Mutations in an antibody Fv directed at a BppU N-terminal domain-containing protein

The starting design was an antibody Fv that lay across several strands and adjoining loops of its target, a BppU N-terminal domain-containing protein.

Target sequence: MDSLRYVIGERKYVRLFVYSYKNEPFYVRAAEYELLNPAGEIETSGTCDVTAVENGTNILVLVEPKLEGTYTLKIDYDIGEEHLKKSVEIEVVADD

Starting Fv: VH: QVQLQESGPGLVKPSQTLSLSCTVSGGSISDGNYQWSWIRQYPGKGLEWIGYIHGRGNTNYNPSLKSRITISQHTSENQFSLKLNSVTVADTAVYYCARENIANFADFAFNIWGQGTMVTVSS VL: QSVLTQPPSASGSPGQSVTISCTGTSSDPELLANVSWYQHHPGKAPKLIISEVSKRPSGVPDRFSGSKSGNTASLTVSGLQAEDEAEYYCSSFDPKITFVFGGGTKLTVL

In silico complex, binder last:
């Protein structure tokens, strides 16, 4: 997967789309995120915005990195009894 | 090269159902990395997103049209379709199909469009 | 009425720069978070020219650039050429509606 790229000062949504292979209704019960800066420190964290669609769910995080470098966005979410995790790398480059 | 082509009748009478198909070539309609949208352009006006179908069959519709829309996947023909019920003159537009790559977590954009097909609603 | 407002027209002479604005509402400050721009020549398929506010897809000339400041996104076309005469639409992601479009701007090359 390609790294997601930001220019310093940008503020953009990141979307994780989750769906059922069985075409059965499901519900994302909770979704939370941590945004780790290049030093591995939590810069922001909180609850994701969750929007249900037919047989799928958008998990949304509005991300505004404050430093240049490589960030890690960690998303934790629950579907039924399962606890699931996703990490996204974000490269933040200088404003030219 | 992925290409999209709309097809369907150019003229539909009021109160009937508008039915359109979009044929995908050079790619698979069922690929889970993509969402496939219908978008329309009113005569001399802007664009309106109608809805999408995900490669795995999930749908999402514009709330303003949701009660009249069905978007369906036809995997054996590599097509997806739009049905819009109970049309009026206000539904006269150029209808486009378009693709969004949802594996790109921040793109939120339609990177491939069809040429469009004109649909006129008239007696 | 569109929640994204564009001027209905813009113009410039060959070689000049033209900027087209796309303004959201102050009541929804996140409306322009993931702005895209499309070029549309009549009778052809629309073409994505900017996504993620400022990212140019492969094959789009670097004279097209995008930016955002506050509640306004901008598309700048530098080194204006005759082929740039087209309609330009901004679009964004809205969590409530999913996709919204501006009303479009007709760019004329004088």
């Amino acid at each position: 997967m390609d790294s997601l790229r930001y220019v310093i000062g940008e503020r953009k949504y990141v979307r994780l789309f989750v769906y059922s292979y069985k075409n059965e209704p499901f519900y994302v019960r909770a979704a939370e995120y941590e945004l780790l800066n290049p030093a591995g420190e939590i810069e922001t964290s909180g609850t994701c915005d969750v929007t249900a669609v037919e047989n799928g769910t958008n998990i949304l995080v509005l991300v505004e990195p404050k430093l240049e470098g490589t960030y890690t966005l960690k998303i934790d979410y629950d579907i039924g009894e399962e606890h699931l995790k996703k990490s996204v790398e974000i490269e933040v480059v200088a404003d030219d | 090269q992925v290409q999209l082509q709309e097809s369907g009748p150019g003229l539909v009478k009021p109160s009937q159902t508008l039915s359109l198909s979009c044929t995908v070539s050079g790619g698979s309609i069922s690929d889970g990395n993509y969402q496939w949208s219908w978008i329309r352009q009113y005569p001399g006006k802007g664009l309106e997103w109608i809805g999408y179908i995900h490669g795995r069959g999930n749908t999402n519709y514009n709330p303003s049209l949701k009660s009249r829309i069905t978007i369906s996947q036809h995997t054996s023909e590599n097509q997806f379709s739009l049905k819009l019920n109970s049309v009026t003159v206000a539904d006269t537009a150029v209808y486009y199909c378009a693709r969004e790559n949802i594996a790109n977590f921040a793109d939120f954009a339609f990177n491939i469009w069809g040429q469009g097909t004109m649909v006129t609603v008239s007696s | 009425q569109s929640v994204l407002t564009q001027p209905p027209s813009a113009s410039g002479s060959p070689g000049q720069s033209v900027t087209i604005s796309c303004t959201g509402t102050s009541s929804d400050p996140e409306l322009l978070a993931n702005v895209s721009w499309y070029q549309h020549h009549p009778g052809k398929a629309p073409k994505l020219i900017i996504s993620e506010v400022s990212k140019r897809p492969s094959g789009v000339p670097d004279r097209f650039s995008g930016s955002k400041s506050g509640n306004t996104a901008s598309l700048t076309v530098s080194g204006l050429q005759a082929e740039d005469e087209a309609e330009y639409y901004c679009s964004s992601f809205d969590p409530k509606i999913t996709f919204v479009f501006g009303g479009g701007t007709k760019l004329t090359v004088l």

Binder residues carry the prefix H: (heavy) or L: (light), target residues have none, and numbering is sequential along each chain. All structures and all effects of mutation were inferred from computational predictions, not measured.

In CDR-H3, H:E100 formed a salt bridge with R15, while H:F105 rested against L4, L16, K86 and V88. CDR-H2 covered F17, Y19 and the stretch from V53 to N55. The light chain gathered around Y13, with salt bridges from L:E30 to R11 and from L:E52 to K12. Each trial was made from, and compared with, the best design so far, called the parent.

1. H:I102->K/L:E30->T was likely a major setback. In the parent, H:I102 lay against R15 and F17, and L:E30 paired with R11 while touching Y13 and L62. The variant could not be placed reliably. Lysine would bring positive charge near R15 and threonine would forfeit the salt bridge, so either could have contributed.

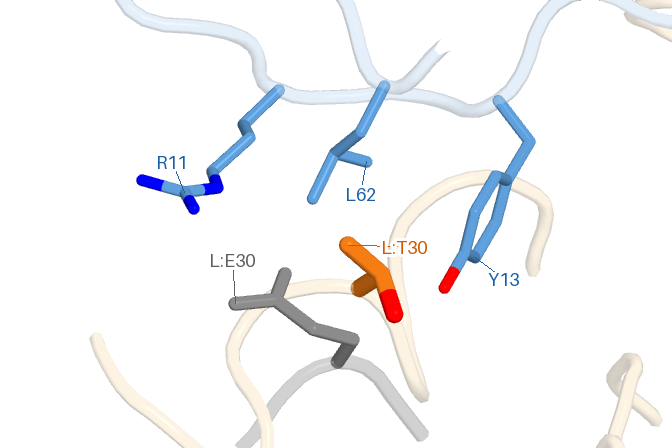
L:E30->T overlaid on the parent's pose near R11, Y13 and L62, with the old side chain gray, the new one orange and target residues blue. Each close-up shows one of several predicted models, with close polar atoms joined by dashes; only those that persist from model to model count as bonds in the text.

2. Our calculations indicated that H:Q35->E/H:I102->F/H:F105->G/L:N34->A strongly disfavored complex formation. No dependable structure emerged. Glycine removed the ring that had covered the hydrophobic patch around L4, and alanine removed the amide of L:N34, which had hydrogen-bonded to the Y13 backbone. These losses could not be separated from the mutations beside R15 and F17.

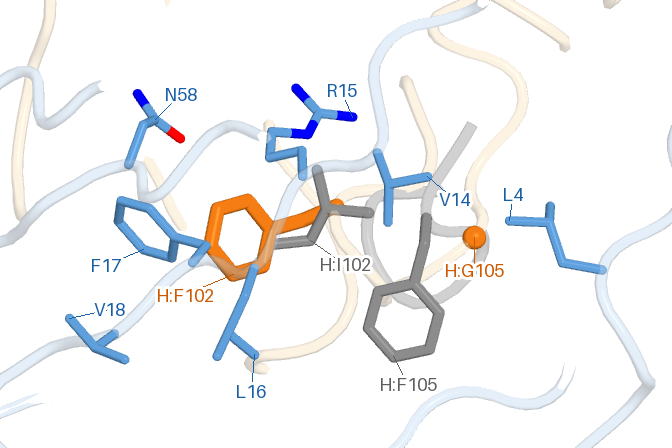
H:F105->G/H:I102->F overlaid on the parent's pose near L4, R15, L16 and F17.

3. Predicted binding after L:F99->Y was better than that of the parent, and the mutation was carried forward. This CDR-L3 phenylalanine had made no consistent target contact, whereas tyrosine just reached R15. Its hydroxyl may have suited the arginine's polar surroundings. The contacts explained the gain only partly, since H:F105 lost its backbone hydrogen bond with R15 and H:A106 left L4.

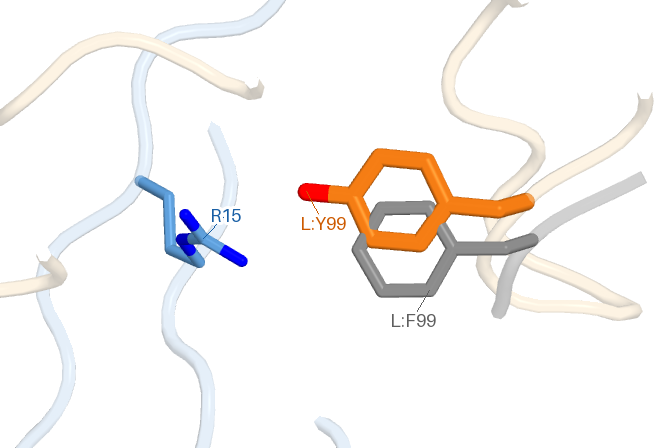
L:F99->Y beside R15.

4. The computed binding verdict on H:N58->M/L:F93->V was a worsening. In CDR-H2, methionine extended the asparagine's contact with N55 to F17, Y19, V53 and E54. In CDR-L3, valine lost the ring's contacts with Y13 and L60. Neither mutation was isolated, but wider contact at H:58 did not ensure a better design.

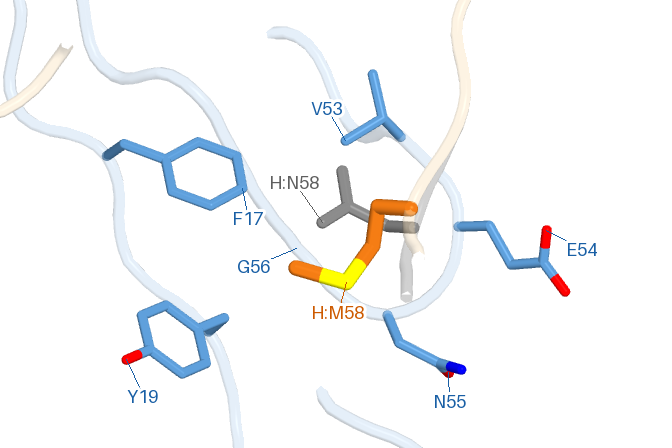
H:N58->M among F17, Y19, V53, E54 and N55.

5. H:N58->I/L:N34->H/L:E52->P/L:F93->I greatly weakened predicted binding. The parent residues had engaged N55, K12, Y13 and L60, but the variant's placement was too uncertain to assign new contacts. Histidine and proline may have disrupted the hydrogen bonds to Y13 and K12, respectively.

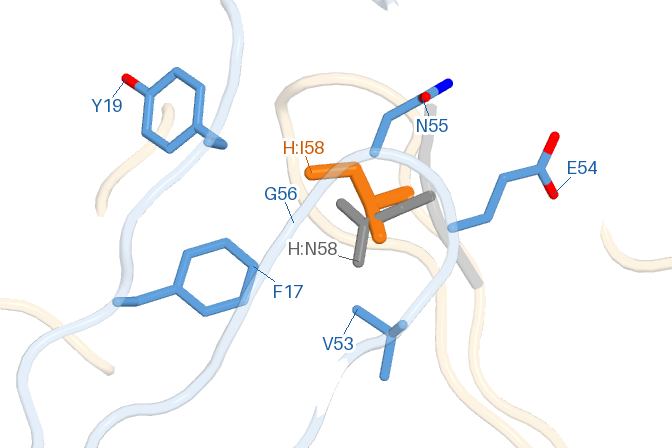
H:N58->I with F17, Y19 and the stretch from V53 to G56.

6. H:I102->F/H:F105->G/L:E30->F/L:N34->A was likely a severe setback. As in trial 2, which shared all but L:E30->F, the complex could not be modelled with confidence. Loss of the H:F105 ring and the L:N34 amide was again a plausible cause, here joined by removal of the charge facing R11.

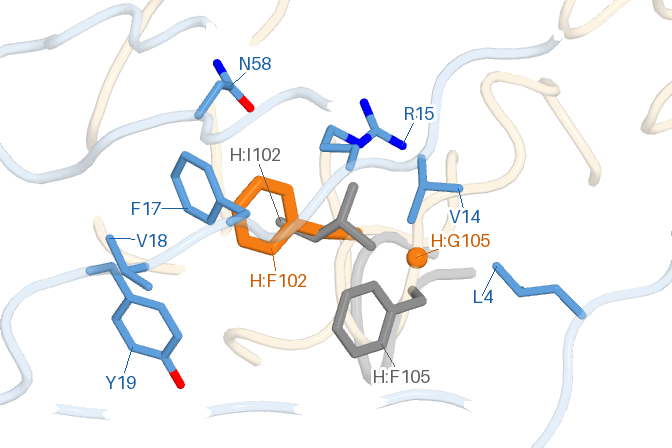
H:F105->G/H:I102->F superimposed on the parent's pose near L4, V14, R15 and F17.

7. Our calculations indicated that H:N58->P/L:T98->G strongly favored complex formation, and this variant became the parent. Where asparagine had leaned on N55, proline also met F17, Y19 and G56. Backbone hydrogen bonds formed between H:T59 and E54 and between H:F105 and R15. The rigid ring may have steadied CDR-H2 against the aromatic side chains. L:98 had no persistent target contact before or after, although an indirect contribution remained possible.

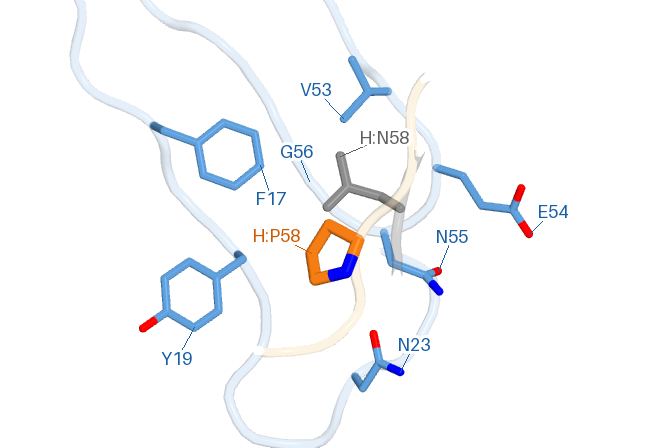
H:N58->P with F17, Y19, E54, N55 and G56.

8. Modelled binding after H:R56->G/H:N60->D/H:A106->T/L:E30->N was better than the parent's, and the whole set was kept. H:T106 extended alanine's contact with L4 to Y6, K12 and V14. L:N30 exchanged the R11 salt bridge for a hydrogen bond and stayed against Y13 and L62. H:G56 largely gave up Y19, and H:D60 remained on V53. Fuller packing by threonine might explain the gain, but no mutation was tested alone.

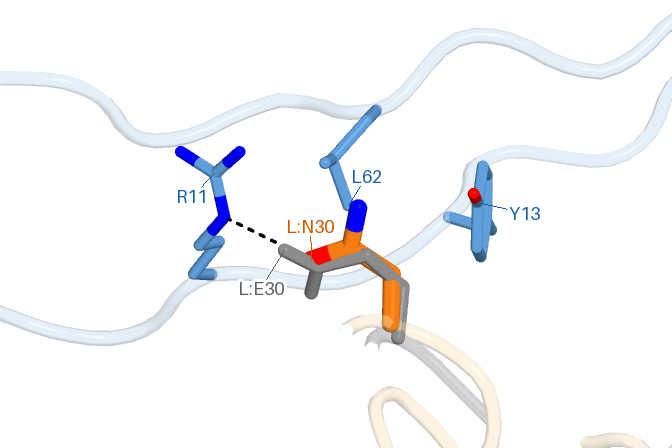
L:E30->N beside R11, Y13 and L62.

9. For L:F93->L, the computed verdict was roughly steady binding, and the parent was retained. Phenylalanine had contacted R15, N58 and L60 of the target, whereas leucine only grazed R15. The ring's contacts therefore appeared to contribute little in this parent.

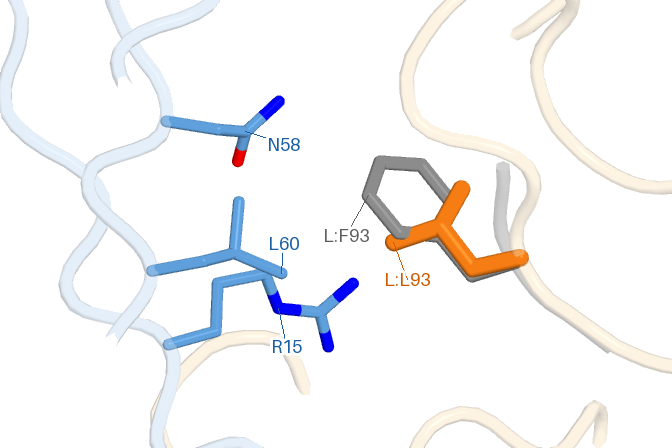
L:F93->L near target residues R15, N58 and L60.

10. H:F108->M/L:E52->F sharply weakened predicted binding. H:F108 had lain against Y13 and R15, and L:E52 had formed a salt bridge with K12. The variant gave no trustworthy arrangement to inspect. Trading a flat ring for a flexible chain, depriving K12 of its acidic partner, or both could have been responsible.

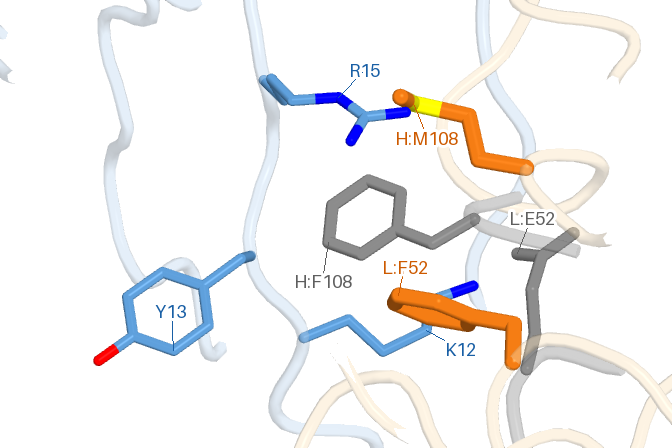
H:F108->M/L:E52->F overlaid on the parent's pose near K12, Y13 and R15.

11. L:N30->F was likely a large setback. Phenylalanine kept the contact with Y13 but lost both L62 and the hydrogen bond to R11. Elsewhere, H:T106 separated from K12. This single mutation suggested that the site needed a polar partner for R11 more than added hydrophobic bulk.

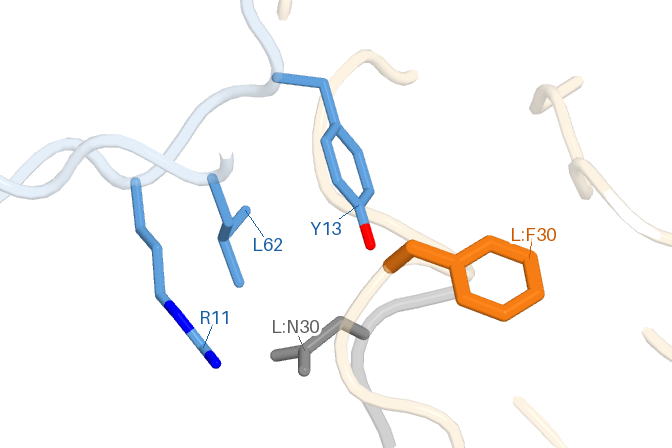
L:N30->F beside R11, Y13 and L62.

12. Our calculations indicated that L:A33->R/L:F93->Y strongly disfavored complex formation. Arginine added L62 to alanine's contact with Y13, while tyrosine left R15 and only brushed the target's N58 and L60. Because trial 9 had tolerated reduced contact at L:93, a bulky cation near R11 and K12 was a plausible cause, though the new hydroxyl could not be excluded.

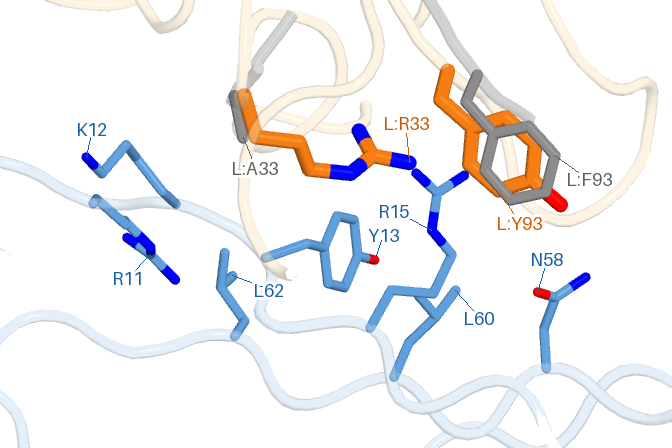
L:A33->R/L:F93->Y with target residues Y13, R15, N58, L60 and L62.

13. Expected binding after H:T59->I/L:N30->R was worse than that of the parent. Isoleucine preserved the backbone hydrogen bond with E54 and added packing there. Arginine stayed on Y13 and formed a salt bridge with D49, but lost R11 and L62. The new charge pair apparently did not make up for the other changes.

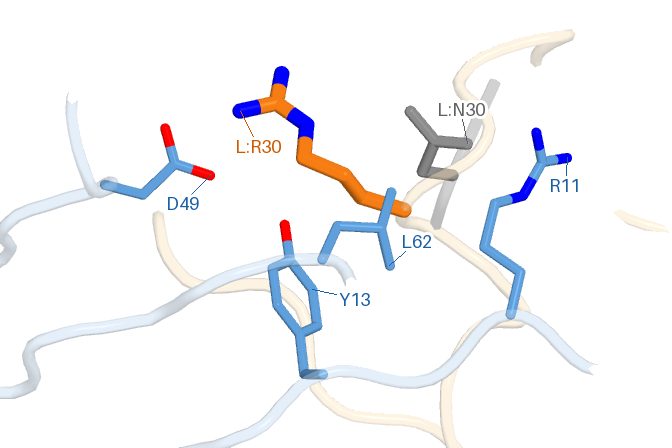
L:N30->R with R11, Y13, D49 and L62.

14. The computed verdict on L:N30->M was much worsened binding. Methionine touched Y13 and L60, giving up asparagine's hydrogen bond to R11 and its contact with L62. A flexible nonpolar chain thus fared like the ring in trial 11, supporting the inference that those interactions mattered.

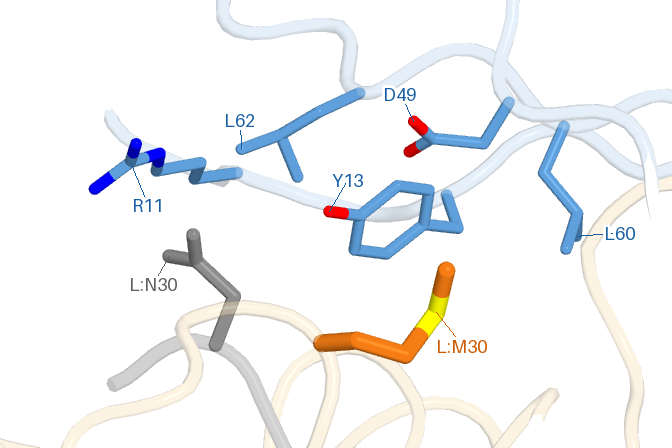
L:N30->M with R11, Y13, L60 and L62.

15. H:G32->L/H:F105->Y/H:T106->I/L:Y99->F greatly weakened modelled binding. Leucine reached Y19 and Y21, where glycine had only skimmed Y19, and H:Y105 hydrogen-bonded to K86 but left D2. H:I106 lost V14, and L:F99 lacked the hydrogen bond that tyrosine made to R15 in the parent. That last loss agreed with trial 3, but its share of the decline was unknown.

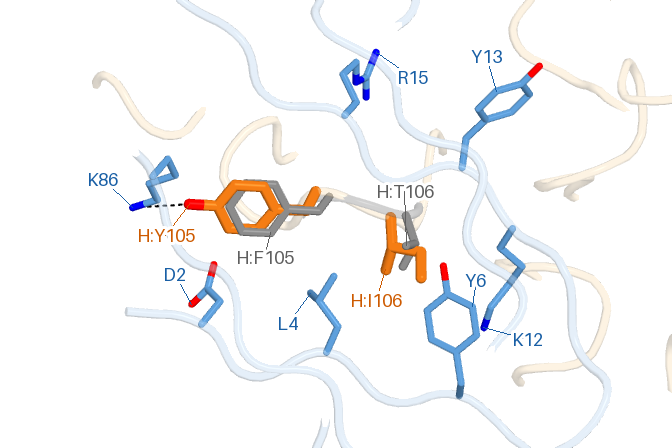
H:F105->Y/H:T106->I with D2, L4, Y6, K12 and K86.

16. H:P58->N was likely a major setback. The restored asparagine hydrogen-bonded to the N55 backbone but lost proline's contacts with F17 and Y19. This reversion isolated H:58 and implied that proline had supplied much of the gain in trial 7. Since the methionine variant in trial 4 also reached both aromatics, proline's compactness or rigidity may have mattered as well.

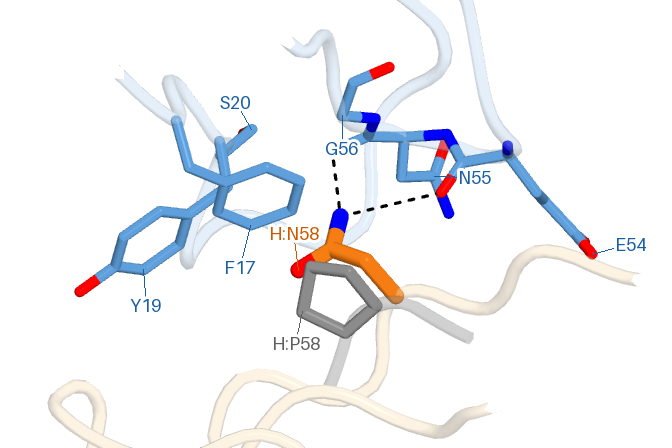
H:P58->N near F17, Y19 and N55.

The best design overall came from trial 8 and carried H:R56->G/H:N58->P/H:N60->D/H:A106->T/L:E30->N/L:T98->G/L:F99->Y. It was predicted to bind far better than the starting Fv, with a confidently modelled interface.

Final Fv: VH: QVQLQESGPGLVKPSQTLSLSCTVSGGSISDGNYQWSWIRQYPGKGLEWIGYIHGGGPTDYNPSLKSRITISQHTSENQFSLKLNSVTVADTAVYYCARENIANFTDFAFNIWGQGTMVTVSS VL: QSVLTQPPSASGSPGQSVTISCTGTSSDPNLLANVSWYQHHPGKAPKLIISEVSKRPSGVPDRFSGSKSGNTASLTVSGLQAEDEAEYYCSSFDPKIGYVFGGGTKLTVL

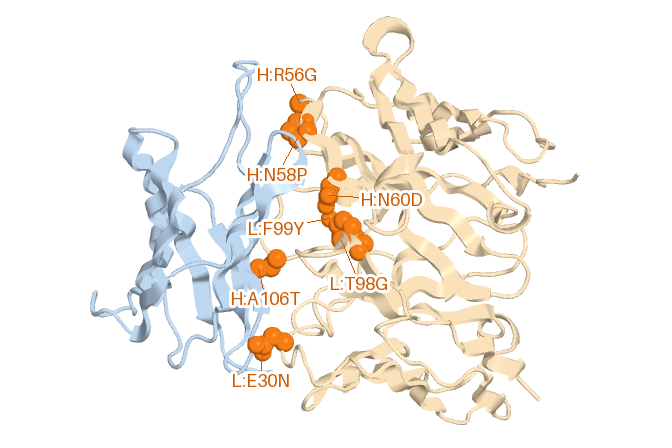
The final complex, with the target pale blue, the binder pale orange and side chains that differ from the start as orange spheres.

The predictions most clearly favored proline at H:58, against F17 and Y19, and a polar partner for R11 at L:30, such as asparagine, that also fitted against Y13 and L62. Around R15 they favored tyrosine at L:99, alongside the acidic H:E100 and the hydrophobic H:I102 and H:F108. With support only from combined mutations, they also favored phenylalanine at H:105 and threonine at H:106 on the patch around L4 and V14, a small residue at L:33, an amide at L:34 for the Y13 backbone, and an acid at L:52 for K12. Either phenylalanine or leucine served at L:93. They disfavored large nonpolar side chains at L:30, asparagine at H:58, and combinations that removed the CDR-H3 aromatic rings or added positive charge near R11, K12 or R15.